# A nanobody against a Liliopsida transcription repressor

The target, a transcription repressor from Liliopsida (possibly a single domain of it): MEEAKPETGIEESITMSISSEDPYQDFRASMEEMVVAHELREWHSLQELLHCYLRLNERKNHKVIMLAFVDLLMQLMEMEKEV

The starting nanobody: QVQLVESGGGSVQAGGSLRLSCAASGKTSGIGLFGWFRQAPGKEREGVAALLLSNGFEYYADSVKGRFTVSLDNAKNTVYLQMNSLKPEDTALYYCAAISSAPGARKPGSPKTYWGQGTQVTVSA

Predicted starting complex, target first:
Amino acid sequence: MEEAKPETGIEESITMSISSEDPYQDFRASMEEMVVAHELREWHSLQELLHCYLRLNERKNHKVIMLAFVDLLMQLMEMEKEV
Amino acid sequence: QVQLVESGGGSVQAGGSLRLSCAASGKTSGIGLFGWFRQAPGKEREGVAALLLSNGFEYYADSVKGRFTVSLDNAKNTVYLQMNSLKPEDTALYYCAAISSAPGARKPGSPKTYWGQGTQVTVSA
């Protein structure tokens, strides 16, 4: 059980569990939580978020991380135009 | 601060090709991502393709993967969408958009996305 860290830190939030069955969904949900929790709206902050995910996760997951990140950006862009 | 102008739309029969252009002007050095979106009548707007400028990563929606290609001409600050094997369901108004870190973009709620006015693509059966 994951009782060693009762409160999730940023590194735990962005590191995929080795037993993940849907890596895209895990990364996508984690990124959305980080964007909301830290109010990330500026390009520089979003770039730093991506860099953290790439640095803290294995290279075999980097393509799916990139996909989740850009998919999230496209969604955020759509929300701005709608308003 | 950034202006985007699309061109290259038009009418084509199914199976045909078109190349859309999106010329960026103004404070373009801060652009981090170009995106292409489309909106068909009666449908919600959807993302189609994007190019992440820092590393060249190309994104495509499943519905267009293998048929559309995004690219950039840095010298002209112009992003392209090459659309091949067009289908009637590709008929839509296509928009170019960009995320920029231009001066002032650090403020909460500041505009991070710039949009063109769109170019119509019509694909006949």

The site was a mostly helical, largely nonpolar face of the target formed by W43, M66, L67, V70, L73, M74 and M77, bordered by the charged E42, D71, E78, E80 and K81. From the binder's CDR2, F57 and Y59 covered the area around target V70, and Y59 hydrogen-bonded to target D71. Binder L33 (CDR1) and I99 (CDR3) met target L73 and M77, while framework residues F37, R45 and W115 lay toward the end of that helix.

All structures and binding outcomes here are predictions from computer models, with nothing measured. Residues are numbered sequentially along each chain, without an antibody numbering scheme. Every edit was made in the binder, and each trial was compared with the template, meaning the best design up to that point.

## The CDR3 rim and the CDR2 patch

Trial 1 swapped in S110E, and the nanobody ended up a weaker predicted binder. In CDR3, S110 had grazed target E80, whereas the glutamate found no lasting partner, although binder W115 picked up target E78. An acid near E80 may have been unwelcome, with nothing in reach to compensate. The template was kept.

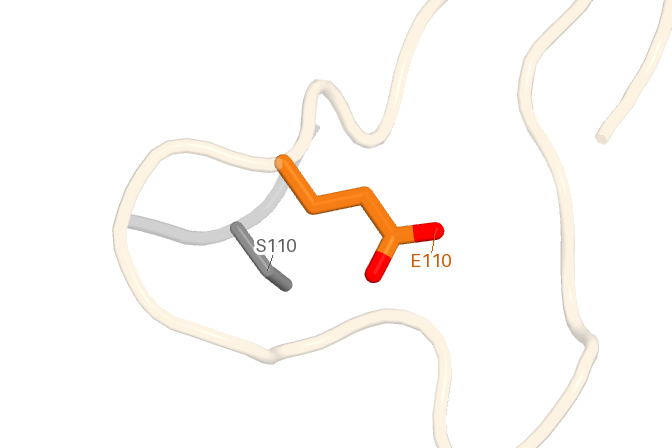
S110E with the old binder laid onto the new pose, the old side chain gray and the new one orange; target residues, blue in the close-ups, are too distant to appear here. Dashes in these pictures mark polar contacts in a single prediction; a bond that most other predictions lack is treated as absent in the text.

Trial 2 combined G30E, L52R and F57W, and the variant was predicted to bind far less tightly than the template. It could not be placed on the target with confidence. G30 in CDR1 had made no regular contact, but in CDR2, L52 had rested on target W43 and F57 on target M66, L67 and V70. Adding charge and bulk to these nonpolar contacts plausibly disrupted them, though no edit could be singled out. All were dropped.

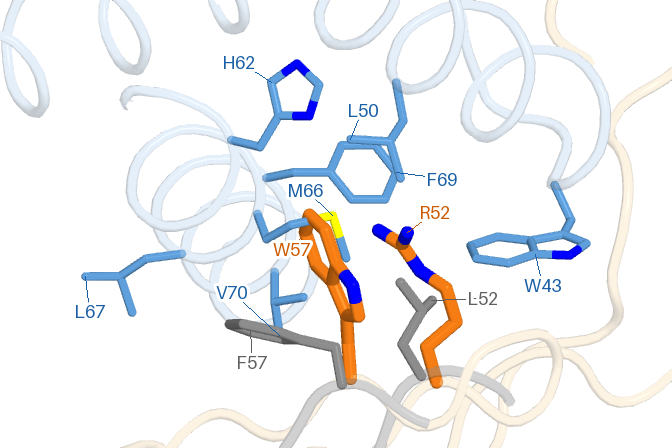
L52R and F57W, with the variant laid onto the earlier design's pose, near target W43, M66, L67 and V70.

## CDR3 and the neighboring loops

Trial 3 made S54Q, K107G and P111I, and the modelled interaction benefited. In CDR2, the longer Q54 turned a faint contact with target Q47 into a hydrogen bond. In CDR3, P111 had stayed clear of the target, but I111 packed against target W43 and L46 and formed a backbone-to-backbone hydrogen bond with target R41. Unlike proline, isoleucine has a backbone NH to donate, which may have helped. These gains apparently outweighed the loss of K107's backbone hydrogen bond to target E42 and of Y59's contact with target L67. The edits went forward together as the new template.

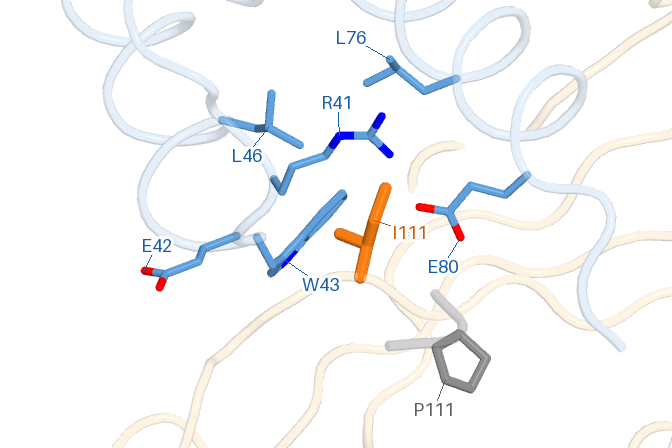
P111I, with the old binder laid onto the new pose, beside target R41, W43 and L46.

In trial 4 the binder took on A97Y, A98V and I111N, all in CDR3, and the result was a large predicted loss of binding. No reliable pose emerged. Both alanines had only brushed target M77, so larger side chains may have lacked room, and asparagine was a polar substitute for the isoleucine that had covered target W43 and L46. Either could account for the result, and the template stayed.

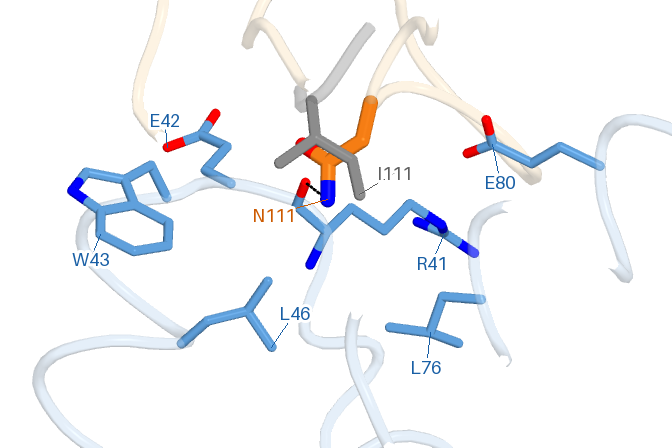
I111N near target R41, W43 and L46.

Trial 5 made S110E on the current template, and the variant was predicted to bind better. S110 now sat at the fringe of target R41 and E42, and the glutamate reached far enough to pack on R41, without a salt bridge. Binder W115 also gained target K81, although binder R45 came close to that same positive charge. The contrast with trial 1 suggests that the intervening edits had given position 110 a partner within reach of a long side chain. E110 was carried forward.

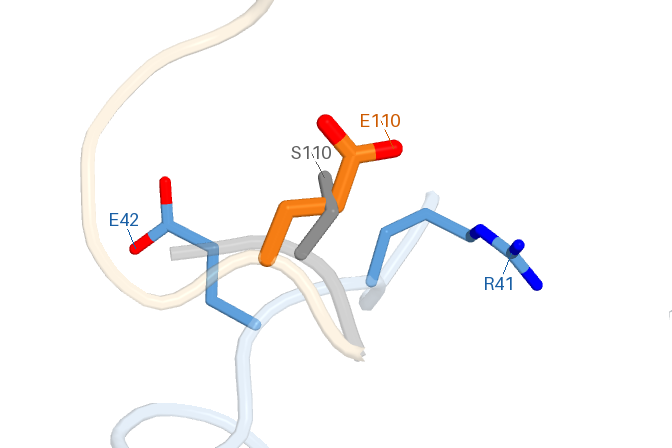
S110E beside target R41 and E42.

Trial 6 swapped in G32V, I99L and K112V, and the nanobody came out a stronger binder in the model. In CDR1, valine packed on target W43, which glycine had hardly reached. L99 kept the contacts with target L73 and M77 but let go of W43, and V112 gave up the salt bridge K112 had made with target E82. New nonpolar cover on the tryptophan may have helped, but the contacts do not fully explain the gain. This variant became the template.

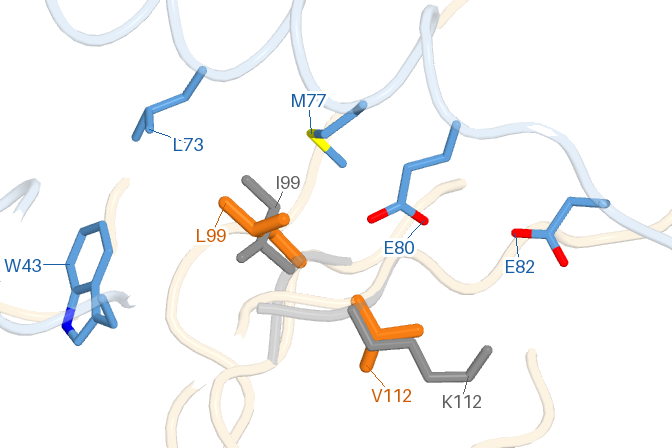
I99L and K112V with target W43, L73, M77 and E82.

## The helical face and its borders

Trial 7 brought together A50D, L99N and E110Y, and the variant was expected to bind much less tightly. Its position on the target was unresolved. A50 in CDR2 had lain against target M74, L99 against target L73 and M77, and E110 against target R41. Aspartate and asparagine are costly to bury against nonpolar side chains, which makes them likely contributors, though the tyrosine's part is unknown. None was kept.

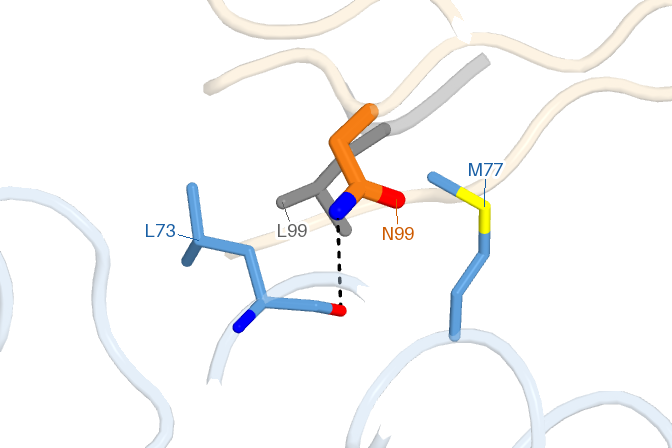
L99N next to target L73 and M77.

Trial 8 made F57K alone, and the predicted interaction suffered badly. The phenylalanine had spanned target M66, L67 and V70, while the lysine held no stable contact. The pose moved, parting binder L52 from target W43 and binder E110 from target R41. The ring therefore seems to have steadied the whole interface in a way that a flexible, charged chain could not. F57 stayed.

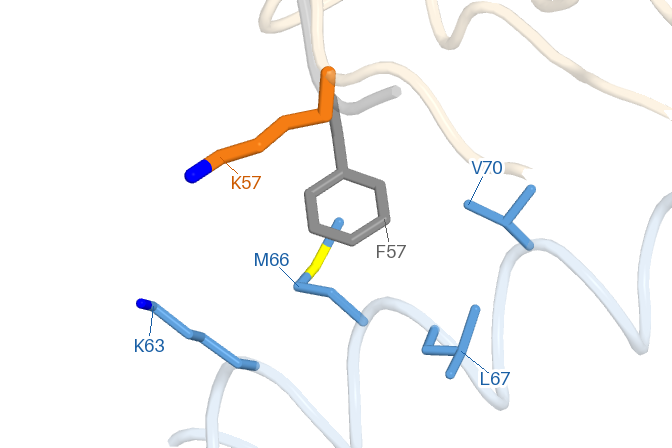
F57K with target K63, M66, L67 and V70.

In trial 9 the binder took on G109V, E110G and T113I in CDR3, and the computed result was a loss of binding. G109 had made a backbone-to-backbone hydrogen bond with target W43, which disappeared with valine. G110 no longer packed on target R41, and binder I111 slipped off target L46. I113 added target E80 to the threonine's contact with M77, but this apparently did not repay the loosening of the loop. The template was unchanged.

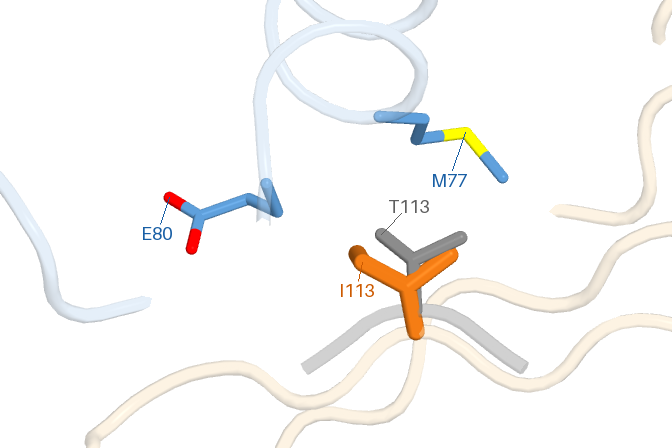
T113I beside target M77 and E80.

Trial 10 made V32I, R106G and E110R, and the variant was predicted to bind about as well as the template. I32 packed on target W43 as valine had. G106, in CDR3, lost the arginine's salt bridge to target E80, and R110 still packed on target R41 despite their like charges. Binder I111 gained target L76, while binder L52 lost W43. The salt bridge was either dispensable or offset by the other changes, and the edits were not adopted.

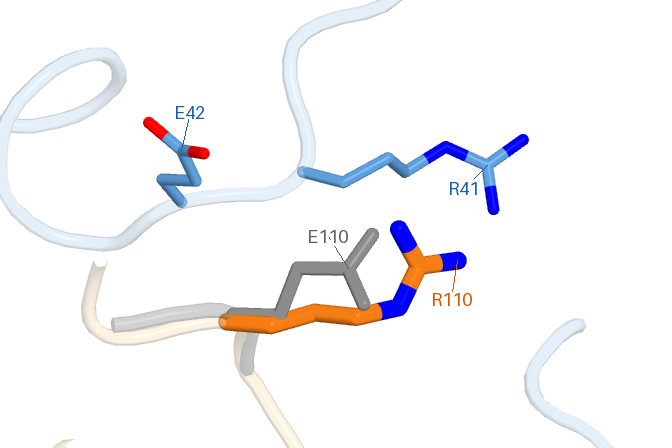
E110R beside target R41 and E42.

Trial 11 swapped in N55P, Y59R and A97F, and the nanobody ended up a far weaker predicted binder. Locally, much looked reasonable: P55 in CDR2 packed on target M66, F97 on target M74 and M77, and R59 made a salt bridge to target D71. However, the arginine traded the tyrosine's contact with M74 for target L67. Binder L33 and F37 both lost M77, and binder R45 lost its salt bridge to target E78. The bulky F97 may have displaced its neighbors, though it was not tested separately. The template was retained.

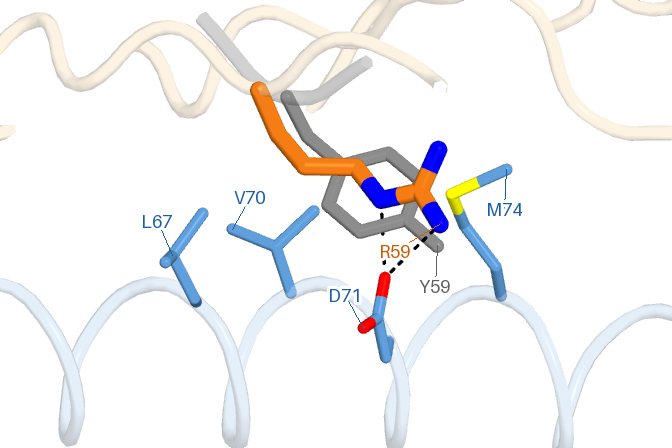
Y59R with target L67, V70, D71 and M74.

Trial 12 tested E110R by itself, and the variant was expected to bind about as tightly as the template. Arginine packed on target R41 as glutamate had, now with like charges close together. That a charge reversal mattered so little suggests that this position contributed mainly through the packing of a long side chain. E110 remained.

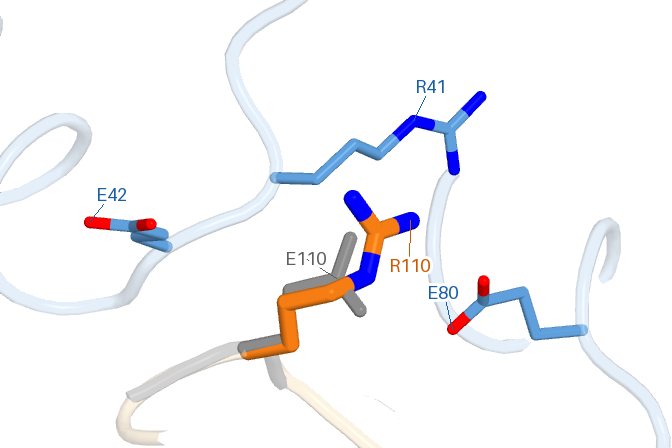
E110R near target R41, E42 and E80.

## CDR3 between W43 and M77 of the target

Trial 13 made L99R, S101A and G109L, and the modelled interaction suffered heavily. R99 kept target M77 and formed a salt bridge with target E80, but left target L73. A101 touched target W43 as the serine had. L109, like valine before it, lost the backbone hydrogen bond to W43. Binder P108 and I111 moved onto target E42, while E110 and I111 lost their holds on target R41 and I111 left target L46. The loop seems to have been unseated, perhaps because position 109 needed glycine's backbone freedom. The edits were discarded.

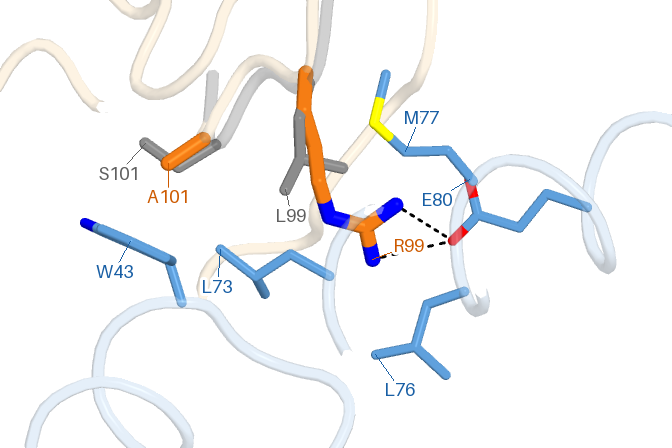
L99R and S101A with target W43, L73, M77 and E80.

In trial 14 the binder took on L33F, A97V and L99Y, and the predicted result was a steep loss of binding. F33 added target V70 and M74 to the leucine's contacts, V97 packed on target M77, and Y99 kept target L73 and M77. Only the contact between binder W115 and target E78 disappeared, so the contacts hardly explain the drop. Overfilling an already snug center is one possibility. The template stood.

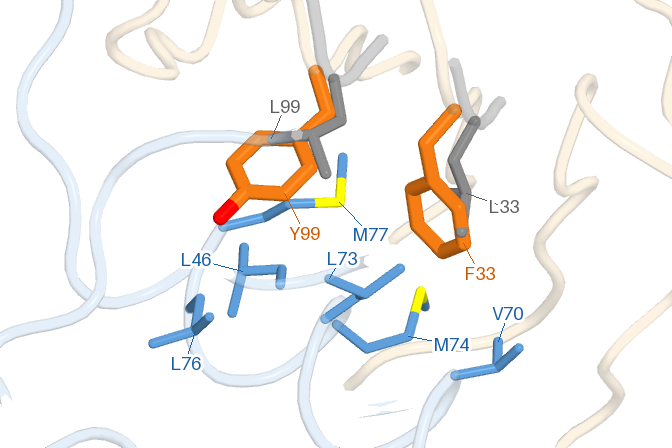
L33F and L99Y against target V70, L73, M74 and M77.

Trial 15 made I111R alone, and the variant was computed to bind far worse than the template. The arginine hydrogen-bonded to the backbone of target R41, packed on E42 and formed a salt bridge with E80, but abandoned W43 and L46. The binder shifted, breaking the bond from G109 to target W43, the packing of E110 on target R41 and the salt bridge from R45 to target E78. Nonpolar packing at 111 thus appeared to anchor the loop better than the new polar contacts could. I111 was kept.

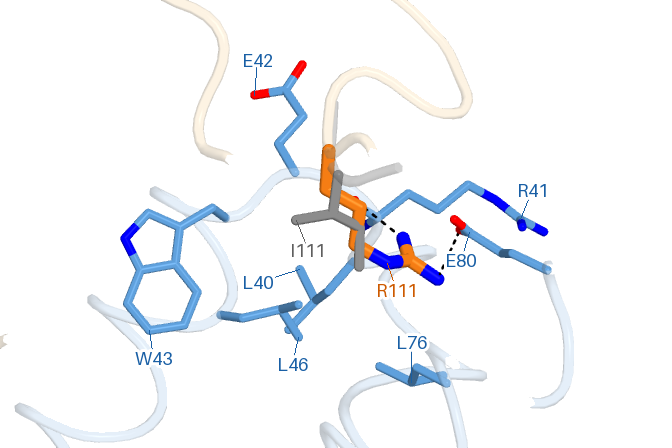
I111R among target R41, E42, W43, L46 and E80.

Trial 16 swapped in A97M, L99Y and R106Q, and the nanobody ended up a much weaker binder in the model. No trustworthy pose was found. The edits enlarged A97, which had skimmed target M77, and L99, which had packed on target L73 and M77, and removed the charge that paired R106 with target E80. Since trial 10 had tolerated losing that salt bridge, crowding near M77 is the likelier explanation. Nothing was carried forward.

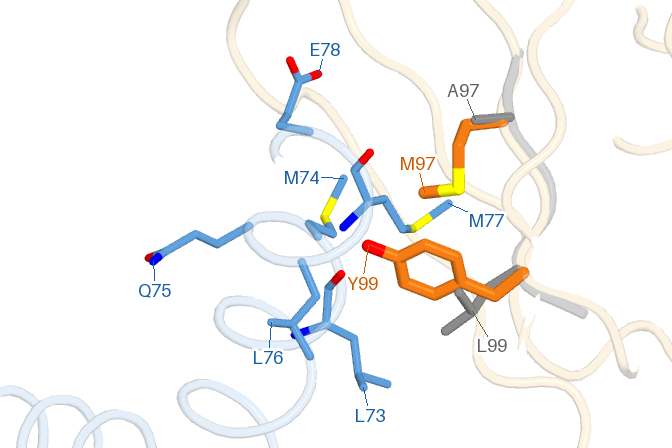
L99Y and A97M, with the variant laid onto the earlier design's pose, near target L73, M74 and M77.

Trial 17 combined Q54N, F57M and T113W, and the variant was predicted to bind far less tightly. It too lacked a dependable pose. Asparagine may have been too short for Q54's hydrogen bond to target Q47, methionine removed the ring from target M66, L67 and V70, and tryptophan added considerable bulk where T113 had met target M77. Their effects could not be separated, and the template stayed.

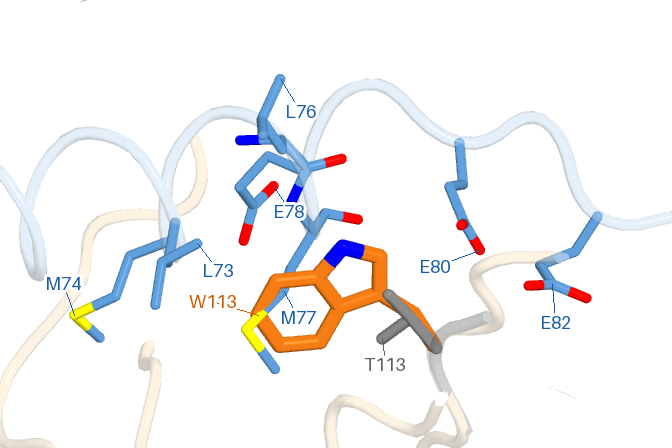
T113W, with the variant laid onto the earlier design's pose, near target M77, E78 and E80.

## The whole interface

The best design overall was the template from trial 6, carrying G32V, S54Q, I99L, K107G, S110E, P111I and K112V. It was predicted to bind far better than the starting nanobody, with a confidently modelled interface.

Its sequence: QVQLVESGGGSVQAGGSLRLSCAASGKTSGIVLFGWFRQAPGKEREGVAALLLQNGFEYYADSVKGRFTVSLDNAKNTVYLQMNSLKPEDTALYYCAALSSAPGARGPGEIVTYWGQGTQVTVSA

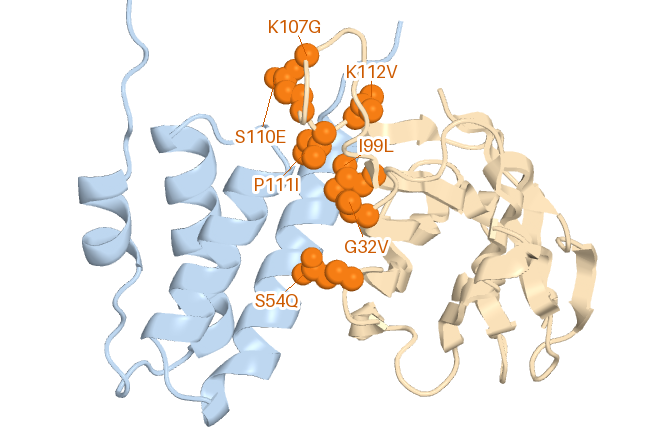
The final complex, with the target pale blue, the binder pale orange and the side chains that differ from the start shown as orange spheres.

The predictions favor a binder that covers this target's nonpolar face with well-fitted hydrophobic side chains. The clearest evidence, from single edits, was for F57 over target M66, L67 and V70, and for I111 against target W43 and L46. Around I111, the models favor glycine at 109 and backbone hydrogen bonds to target W43 and R41, along with a long side chain at 110, where glutamate and arginine served about equally.

The remaining preferences rest on combined edits and are less certain. They point to valine or isoleucine at 32 beside target W43, and to leucine at 33 and leucine or isoleucine at 99 against target L73 and M77, with small residues at 50 and 97. The favored polar contacts were Q54 with target Q47 and Y59 with target D71. The unedited framework residues F37, R45 and W115 completed the interface around target E78.

The predictions argue against charged or polar replacements at the hydrophobic anchors, against extra bulk around target M77, and against trading nonpolar packing for a salt bridge. Arginine at 59, 99 and 111 each made a new salt bridge, and each appeared in a variant predicted to bind far worse.